# Fitting an antibody around a helical arginine on a virion structural protein

An arginine on a helix near the C-terminus of this virion structural protein sits at the center of the site, surrounded by the heavy-chain loops of an antibody Fv. All structures and binding changes here come from computation, and none has been checked by measurement.

Target: MAFTIFENMAKPGDDLYYDPDFRLVLETHLNILINRAAAREDIPLDLFYQYEGDFYGYLVEKGISPEYHFIHLRMNGMTNPNQFAKEMRDDSNPLVRPVLIRPNQNLIDGIVRLYMSRKFK

Starting Fv: VH: EVQLQQSGPGLVKPSQTLSLTCAISGDSDPDSVSDWNWIRQSPSRGLEWLGRTYFFYKWRNDYAVSVKSRITINPDTSKNQFSLQLNSVTPEDTAVYYCARLLIYLDPSSYIEKMDVWGQGTMVTVSS VL: QAVVTQPASVSGSPGQSITISCTGTSSDSFEYMAISWYQQHPGKAPKLIIYEDSERPSGISYRFSGSKSGNTASLTISGLQAEDEANYYCSSFDDKVSFGGGTKVTVL

Co-folded model of the target and the binder:
């Protein structure tokens, strides 16, 4: 039945976003997360360098909750928050502003709904 | 295949509540989740999305701003149905009302979000 | 929520190709939204013909194709036939759904 499968899903908690199995699902869908992102925002250069090596600090400045920090990290091409402003720079064109790729919350929620219903396990 | 069958009265008096039901039958793809929508259509306004209900660890609703103060969409999981209630109707609420499924399916190489199944439509006239 | 616009009507002769546009009016995010197209004959429910900008559901003729570039999505009907005479609607999806005003296709 279309309703009954989803009524039996466990309540997801913040710990889901730290679960290695769930992170693998996010990794395998990274291209679609990027292609359907909610926004691509210019990062002001002064903030870009102010938060050098501190990507999660920049995300806190933007008001982004910690459980979403990993998704932001990976969607923006980094594996470690210390890479911010060190490895996102385009040295071939220093006038090009860096951007922050923001995930689409509805798409994330869809992935969570599918994961919690055991569609990916 | 999922099928949607609508029911409810076609005539409603002004200031009363419009109430429609959409029955869900058939089998869905077990690898998918769905949002359950109401849309209406009138000659003057065209197609207008009214809102949805969907399950994300609890049932949730999302409503169009234009009707948010008057609308309620409720799932009834025991009957495999979902309903529309629109309060305080006026003749401007006269329309054909549709229920529709938005299918969400994700795999490693695909992103699918499609409103693929529609009910047959219910003409609702708001008149004295 | 994005608002989309469509021309009121488009016409073509049998066998020709026609294109219907769907343009975002006030959203920088249109490019990242999923665009769908619907065909509706009189007295019938809308029928999905294109989703995800360019994908066809099973059973939809390859004569229907969709594309999106920048702030504009397009539906192209090639090999126009009499049964293609109908109203066509685009829609955009984000956290809410928005429909265009519809385009009446007339086959001459």
């Amino acid at each position: 039945m279309a309703f009954t499968i989803f009524e039996n899903m466990a309540k997801p908690g913040d710990d889901l976003y730290y679960d290695p199995d769930f992170r693998l699902v996010l990794e395998t869908h990274l291209n679609i997360l990027i292609n359907r992102a909610a926004a691509r925002e210019d990062i002001p250069l002064d903030l870009f360098y102010q938060y050098e090596g501190d990507f999660y600090g920049y995300l806190v400045e933007k008001g982004i909750s910690p459980e979403y920090h990993f998704i932001h990290l990976r969607m923006n091409g980094m594996t470690n928050p210390n890479q911010f402003a060190k490895e996102m720079r385009d040295d071939s064109n220093p006038l090009v502003r860096p951007v922050l790729i923001r995930p689409n919350q509805n798409l994330i929620d869809g992935i969570v709904r599918l994961y919690m219903s055991r569609k990916f396990k | 295949e999922v099928q949607l069958q609508q029911s409810g009265p076609g005539l409603v008096k002004p200031s009363q509540t419009l109430s429609l039901t959409c029955a869900i039958s058939g089998d869905s793809d077990p690898d998918s989740v769905s949002d359950w929508n109401w849309i209406r259509q009138s000659p003057s306004r065209g197609l207008e999305w009214l809102g949805r209900t969907y399950f994300f660890y609890k049932w949730r609703n999302d409503y169009a701003v234009s009707v948010k103060s008057r609308i309620t969409i409720n799932p009834d999981t025991s009957k495999n149905q979902f309903s529309l209630q629109l309060n305080s109707v006026t003749p401007e609420d006269t329309a054909v009302y549709y229920c529709a499924r938005l299918l969400i399916y994700l795999d490693p190489s695909s992103y699918i979000e499609k409103m693929d199944v529609w009910g047959q439509g219910t003409m609702v006239t708001v008149s004295s | 929520q994005a608002v989309v616009t469509q021309p009121a009507s488009v016409s073509g002769s049998p066998g020709q190709s026609i294109t219907i546009s769907c343009t975002g009016t006030s959203s920088d995010s249109f490019e990242y939204m999923a665009i769908s197209w619907y065909q509706q004959h009189p007295g019938k429910a809308p029928k999905l013909i294109i989703y995800e900008d360019s994908e066809r559901p099973s059973g939809i003729s390859y004569r229907f194709s969709g594309s999106k570039s920048g702030n504009t999505a397009s539906l192209t009907i090639s090999g126009l036939q009499a049964e293609d005479e109908a109203n066509y609607y685009c829609s955009s999806f984000d956290d809410k759904v928005s429909f265009g005003g519809g385009t009446k296709v007339t086959v001459l």

Numbering runs sequentially along each chain, not by an antibody convention. Antibody residues are marked heavy or light, and unmarked residues belong to the target.

The arginine is R113. It forms a salt bridge with heavy D35, makes backbone hydrogen bonds with heavy S34 and F55, and lies against heavy V33, Y54 and F56. CDR-H3 covers a largely hydrophobic patch at I32, L107, I111 and L114, while light E52 and D53 pair with R36. Each round is compared with the reference, the best design so far.

## Round 1: Heavy 55 and 106, light 95

Heavy F55->I, heavy L106->I and light D95->E are together predicted to boost binding. In CDR-H3, heavy I106 keeps I111 and L114 and trades H29 for L107 and G110, while heavy P108 settles against T28 and H29. The beta-branched side chain may seat the loop better along the helix.

In CDR-H2, heavy I55 gives up the ring's contacts with F6, E7 and M9 but keeps the backbone bond to R113. Light 95 only grazes N106, before and after. Elsewhere, heavy Y111 gains a backbone bond to R36, and the light D53 salt bridge drops out. No mutation can be credited alone, and all three enter the reference.

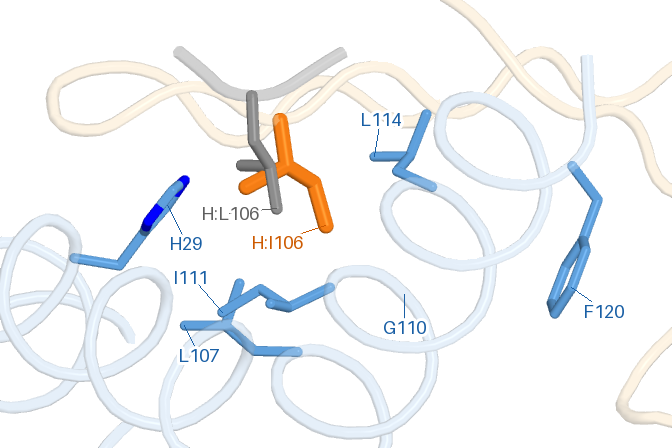
Heavy L106->I near H29, L107, G110, I111 and L114, with the old side chain gray, the new one orange and target residues blue. Throughout, dashed lines are the polar contacts of just the one model drawn; the text counts only contacts that most of the models share.

## Round 2: Heavy 32, 54 and 110

Heavy S32->L, Y54->W and S110->V bring a large predicted loss, and the variant cannot be placed reliably on the target. The serines only brushed L114 and I32, respectively, whereas heavy Y54 lay against R113. A bulkier indole may not fit beside the arginine. The reference stays.

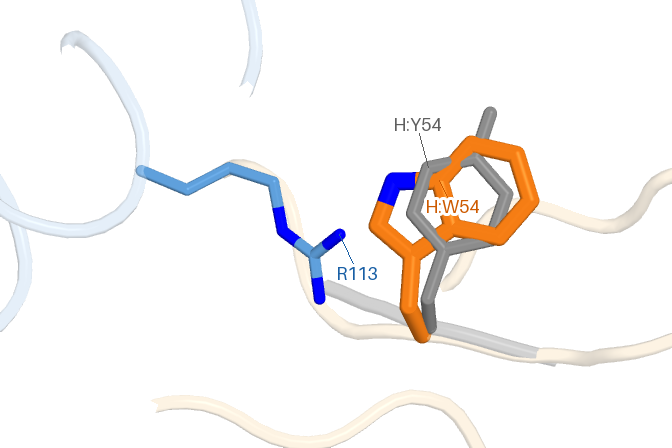
Heavy Y54->W beside R113, with the variant overlaid on the earlier pose.

## Round 3: Heavy 115, light 29 and 34

With heavy M115->F, light S29->D and light A34->V, predicted binding is stronger. Heavy 115 and light 29 make no lasting target contact in either form. Light V34, in CDR-L1, just reaches R36, and heavy Y111 loses its backbone bond to that residue. These contacts do not explain the gain, which may come from how the loops are supported. All three mutations are carried forward.

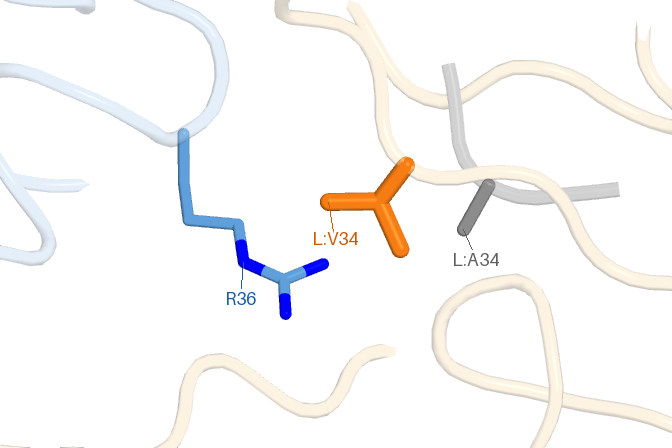
Light A34->V next to R36.

## Round 4: Heavy 52, 54 and 56

Heavy R52->D, Y54->F and F56->Y are strongly disfavored by the calculation. No dependable pose emerges, so the reference holds. Heavy R52 sat close to the like-charged R113, which makes an acid look attractive. But the set also strips the hydroxyl from heavy 54 and adds one to heavy 56, whose ring nestled among P12, D109, V112 and R113. Any of these could disturb CDR-H2.

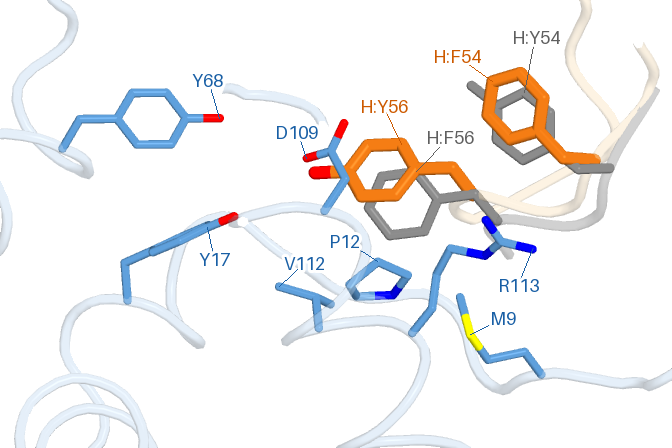
Heavy F56->Y and Y54->F near P12, D109, V112 and R113, overlaid on the earlier pose.

## Round 5: Heavy 26, 54 and 106

Heavy G26->D, Y54->F and I106->R are predicted to diminish binding sharply, and the set is dropped. The binding geometry becomes uncertain. Heavy G26 had no stable contact, but heavy I106 covered L107, G110, I111 and L114, a surface that offers little to a charge. The hydroxyl of heavy Y54 is also missing again.

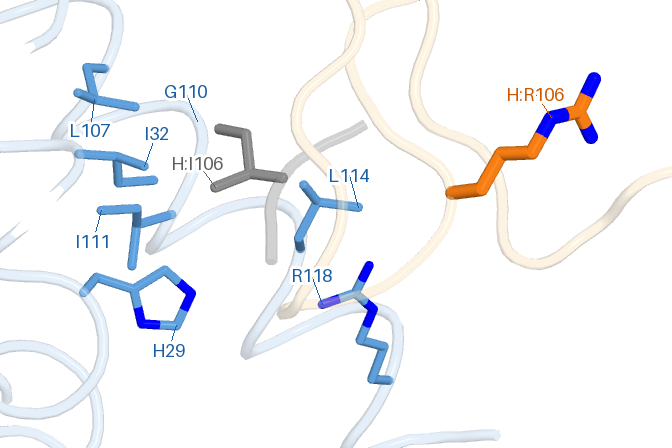
Heavy I106->R among L107, G110, I111 and L114, overlaid on the earlier pose.

## Round 6: Heavy 106 and 107, light 95

The combination of heavy I106->L, heavy D107->W and light E95->H is computed to be highly unfavorable. Leucine returns to H29, I111 and L114, and heavy P108 loses T28 and H29, reversing the shift of round 1. Heavy W107 only skims H29 despite its size. Light H95 gains a hydrogen bond to N106, apparently too little to compensate. The reference is unchanged.

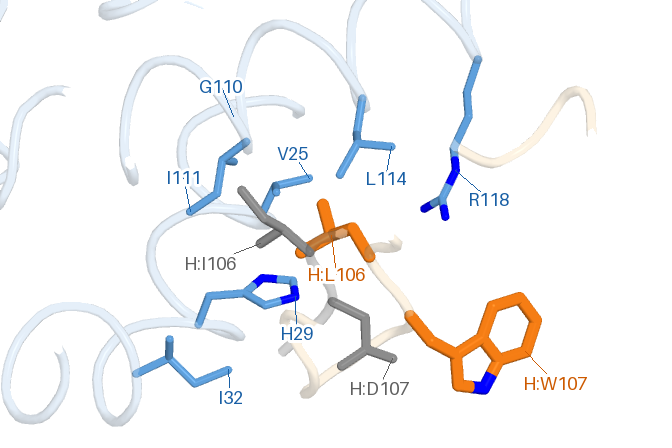
Heavy I106->L and D107->W near H29, I32, I111 and L114.

## Round 7: Heavy 27 and 35, light 53

Predicted binding is much weaker with heavy D27->M, heavy D35->A and light D53->N, and no convincing complex forms. Heavy D27 had no regular partner. Heavy D35, however, paired with R113, and light D53 pairs with R36 again in the current reference. Neutralizing these acids plausibly removes anchors on both sides of the site, so the reference keeps them.

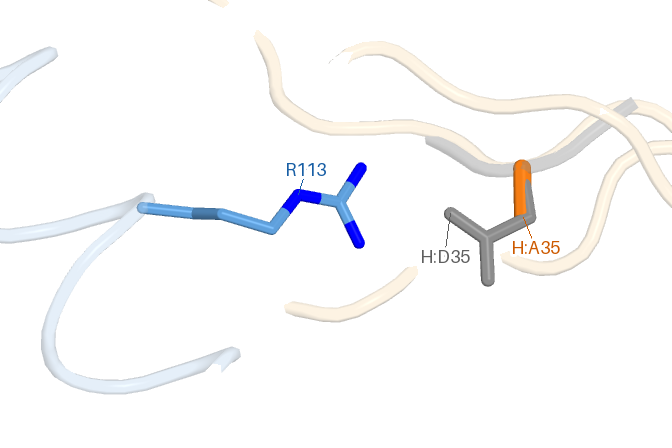
Heavy D35->A beside R113, overlaid on the earlier pose.

## Round 8: Heavy 52, 104 and 109

Heavy R52->A, I104->L and S109->T give a predicted loss. Alanine removes the positive charge near R113, heavy 104 moves from the fringe of R113 and L114 onto G110, and heavy 109 still only brushes I32. These changes look harmless, but the salt bridge from light E52 to R36 disappears, which may account for the cost. None is kept.

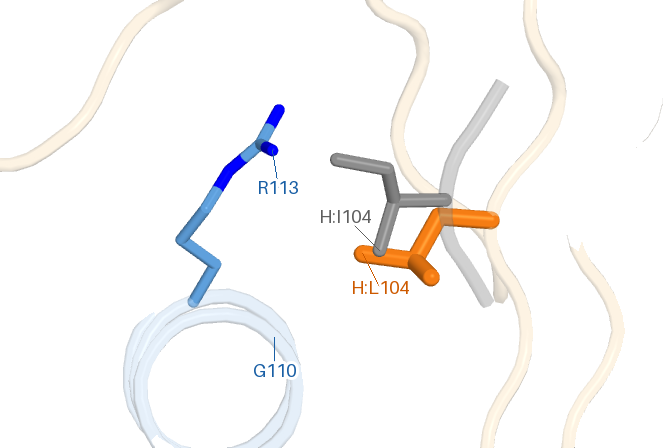
Heavy I104->L near G110 and R113.

## Round 9: Heavy 28, 56 and 106

The calculation strongly disfavors heavy S28->F, F56->Q and I106->E, and finds no trustworthy pose. Heavy S28 made no persistent contact. The other mutations put polar groups where nonpolar side chains met P12 and V112 on one side and I111 and L114 on the other. Shedding water from those groups is probably costly. The reference stands.

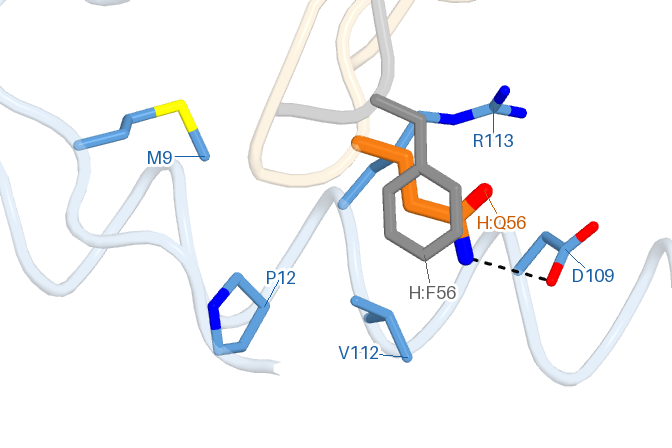
Heavy F56->Q among M9, P12, D109, V112 and R113.

## Round 10: Heavy 35 and 56, light 32

Heavy D35->G, heavy F56->I and light Y32->W produce a steep predicted loss and are set aside. The model cannot settle on a binding mode. Glycine cannot form the salt bridge to R113, and isoleucine, though hydrophobic, lacks the flat face that heavy F56 presented to it. In CDR-L1, tryptophan enlarges a ring that rested on A37 and A38.

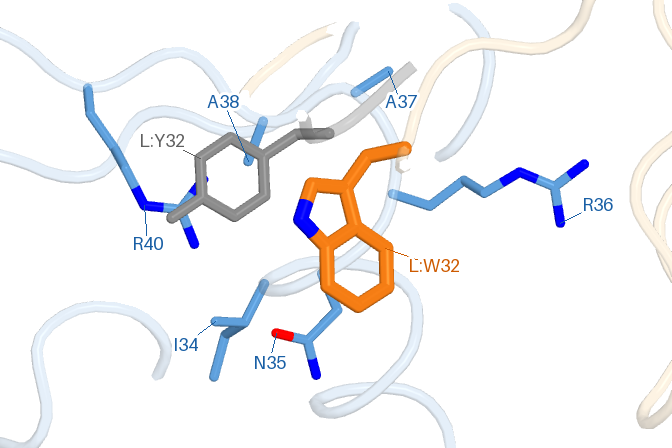
Light Y32->W near R36, A37, A38 and R40.

## Round 11: Heavy 57 and 106, light 34

Heavy Y57->G, heavy I106->L and light V34->A are predicted to diminish binding greatly. Glycine gives up the tyrosine's contacts with K11 and P12, while light 34 stays at the edge of R36. Heavy L106 leans toward H29 again and gains a backbone bond to R118, but heavy P108 once more leaves T28 and H29. That recurrence suggests the residue at heavy 106 sets the loop's position. The reference is retained.

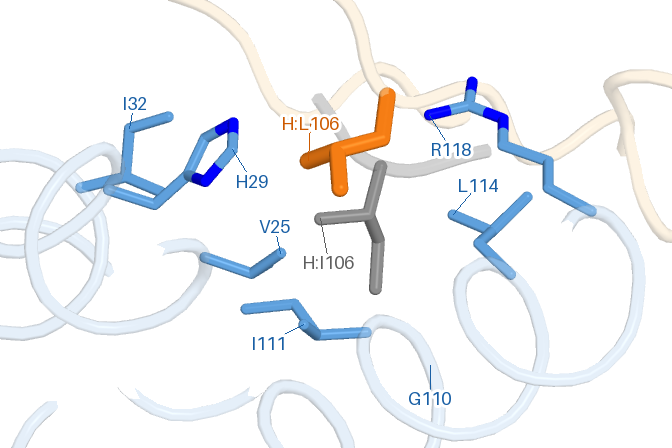
Heavy I106->L near H29, I111, L114 and R118.

## Round 12: Heavy 55, light 34 and 95

For heavy I55->R, light V34->Y and light E95->N, predicted binding is far weaker. Heavy R55 keeps the backbone bond to R113 but loses the contact that isoleucine makes with E7 in the reference, and forms no salt bridge in return. Light Y34 makes fuller contact with R36, and light N95 remains marginal at N106. The contacts hardly explain so large a drop. The mutations are discarded.

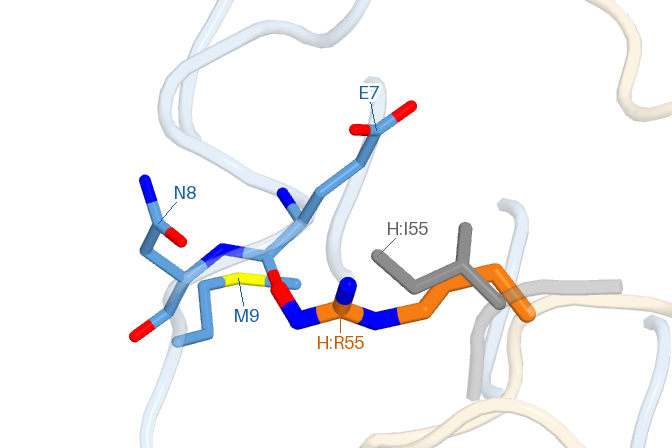
Heavy I55->R beside E7, N8 and M9.

## Round 13: Heavy 34, 52 and 111

Heavy S34->E, R52->Y and Y111->R are computed to be very unfavorable. The pose shifts: heavy E34 loses the backbone bond to R113, heavy V33 leaves R113 and L114, and heavy D35 swaps its salt bridge for a hydrogen bond to N106. Heavy Y52 also bonds to N106, and heavy R111 keeps I32 and L107 while reaching R36 and A37. The new contacts seem a poor trade for the hold on R113, and the reference remains.

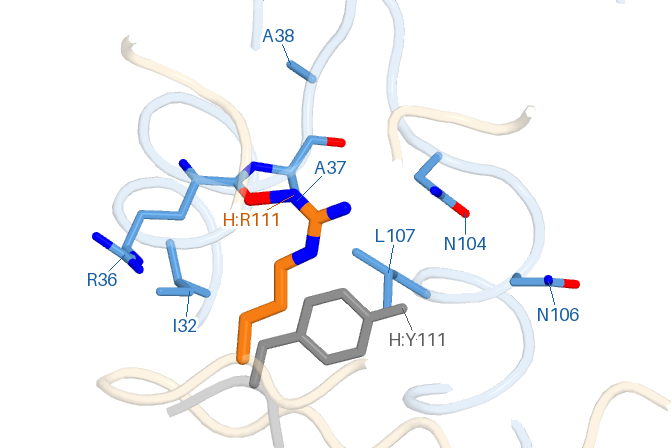
Heavy Y111->R among I32, R36, A37 and L107.

## Round 14: Heavy 31 and 104, light 32

A large predicted loss follows heavy D31->Y, heavy I104->A and light Y32->N, with no credible placement of the Fv. Heavy D31 made a salt bridge with K121 and a backbone bond to R118, and tyrosine cannot supply the charge. The other mutations shrink side chains near R113 and L114, and over A37 and A38. The causes cannot be separated, and nothing is adopted.

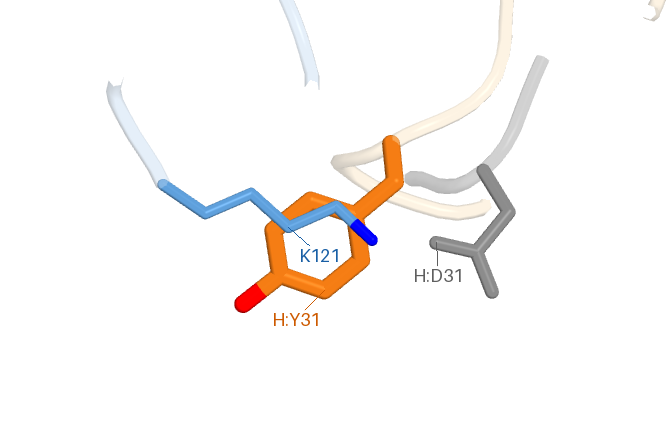
Heavy D31->Y beside K121, overlaid on the earlier pose.

## Round 15: Heavy 34 and 102, light 33

Heavy S34->D, heavy L102->V and light M33->Q leave predicted binding about the same. Heavy D34 preserves the backbone bond to R113, and the other positions stay clear of the target. A main-chain bond can survive a new side chain, provided the loop stays in place. The reference does not change.

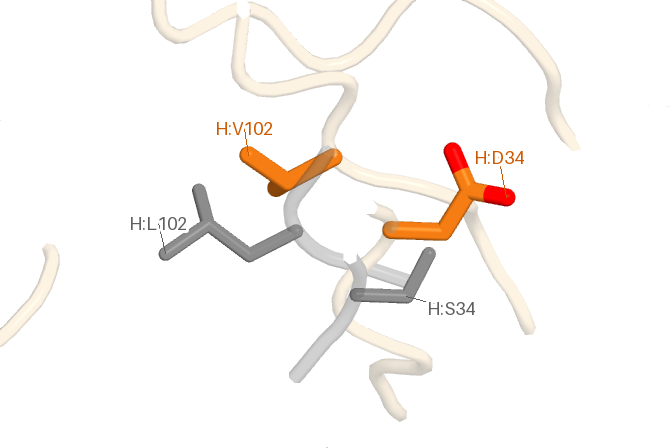
Heavy S34->D and L102->V, with no target residue close enough to draw.

## Round 16: Heavy 34, 54 and 107

Heavy S34->G, Y54->F and D107->Q are heavily disfavored by the calculation, and the pose is unresolved. Glycine may loosen the backbone that bonds to R113, while heavy D107 had only glancing contact with H29 and I32. Every variant that replaces heavy Y54 lacks a reliable pose, hinting that the tyrosine matters, though it is never changed alone. The reference stays.

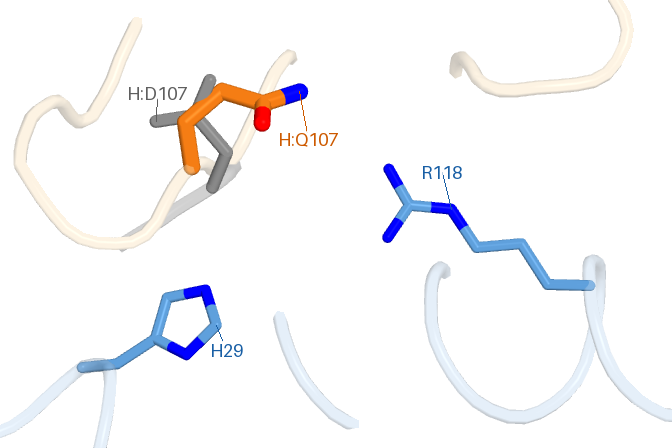
Heavy D107->Q near H29 and R118.

## The resulting design

The best design is the reference from round 3, carrying heavy F55->I, L106->I and M115->F with light S29->D, A34->V and D95->E. Its predicted binding is much stronger than that of the start, and its modelled interface is moderately confident.

Final Fv: VH: EVQLQQSGPGLVKPSQTLSLTCAISGDSDPDSVSDWNWIRQSPSRGLEWLGRTYIFYKWRNDYAVSVKSRITINPDTSKNQFSLQLNSVTPEDTAVYYCARLLIYIDPSSYIEKFDVWGQGTMVTVSS VL: QAVVTQPASVSGSPGQSITISCTGTSSDDFEYMVISWYQQHPGKAPKLIIYEDSERPSGISYRFSGSKSGNTASLTISGLQAEDEANYYCSSFDEKVSFGGGTKVTVL

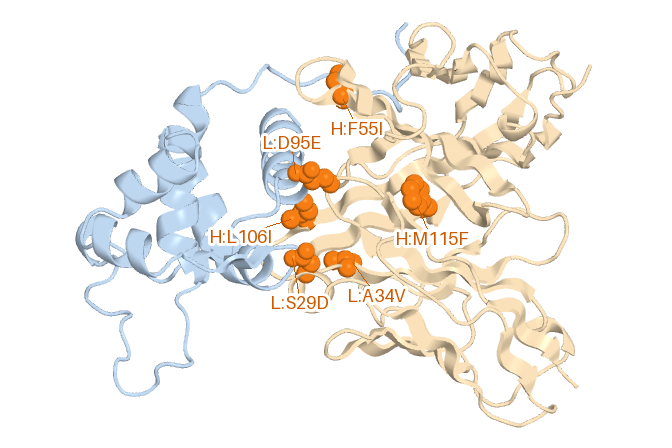
The final complex, with the target pale blue, the binder pale orange and side chains that differ from the start as orange spheres.

## What this target wants

Because mutations come in groups, these preferences are inferences. Around R113, the predictions favor an acid at heavy 35, tyrosine at heavy 54, phenylalanine at heavy 56 and intact backbone bonds from heavy 34 and 55. Serine or aspartate suits heavy 34, and isoleucine suits heavy 55.

On the hydrophobic patch, they favor isoleucine at heavy 106, with heavy P108 against T28 and H29 and heavy Y111 over I32 and L107. At the rim, they favor acids at heavy 31 for K121 and at light 52 and 53 for R36, along with tyrosines at heavy 57 and light 32.

The changes to avoid are a charge or a return to leucine at heavy 106, loss of the salt-bridging acids, and replacement of the rings around R113. Even heavy R52, despite its like charge, is not improved upon in any combination tried. The calculation does not reward new peripheral contacts that come at the expense of this core.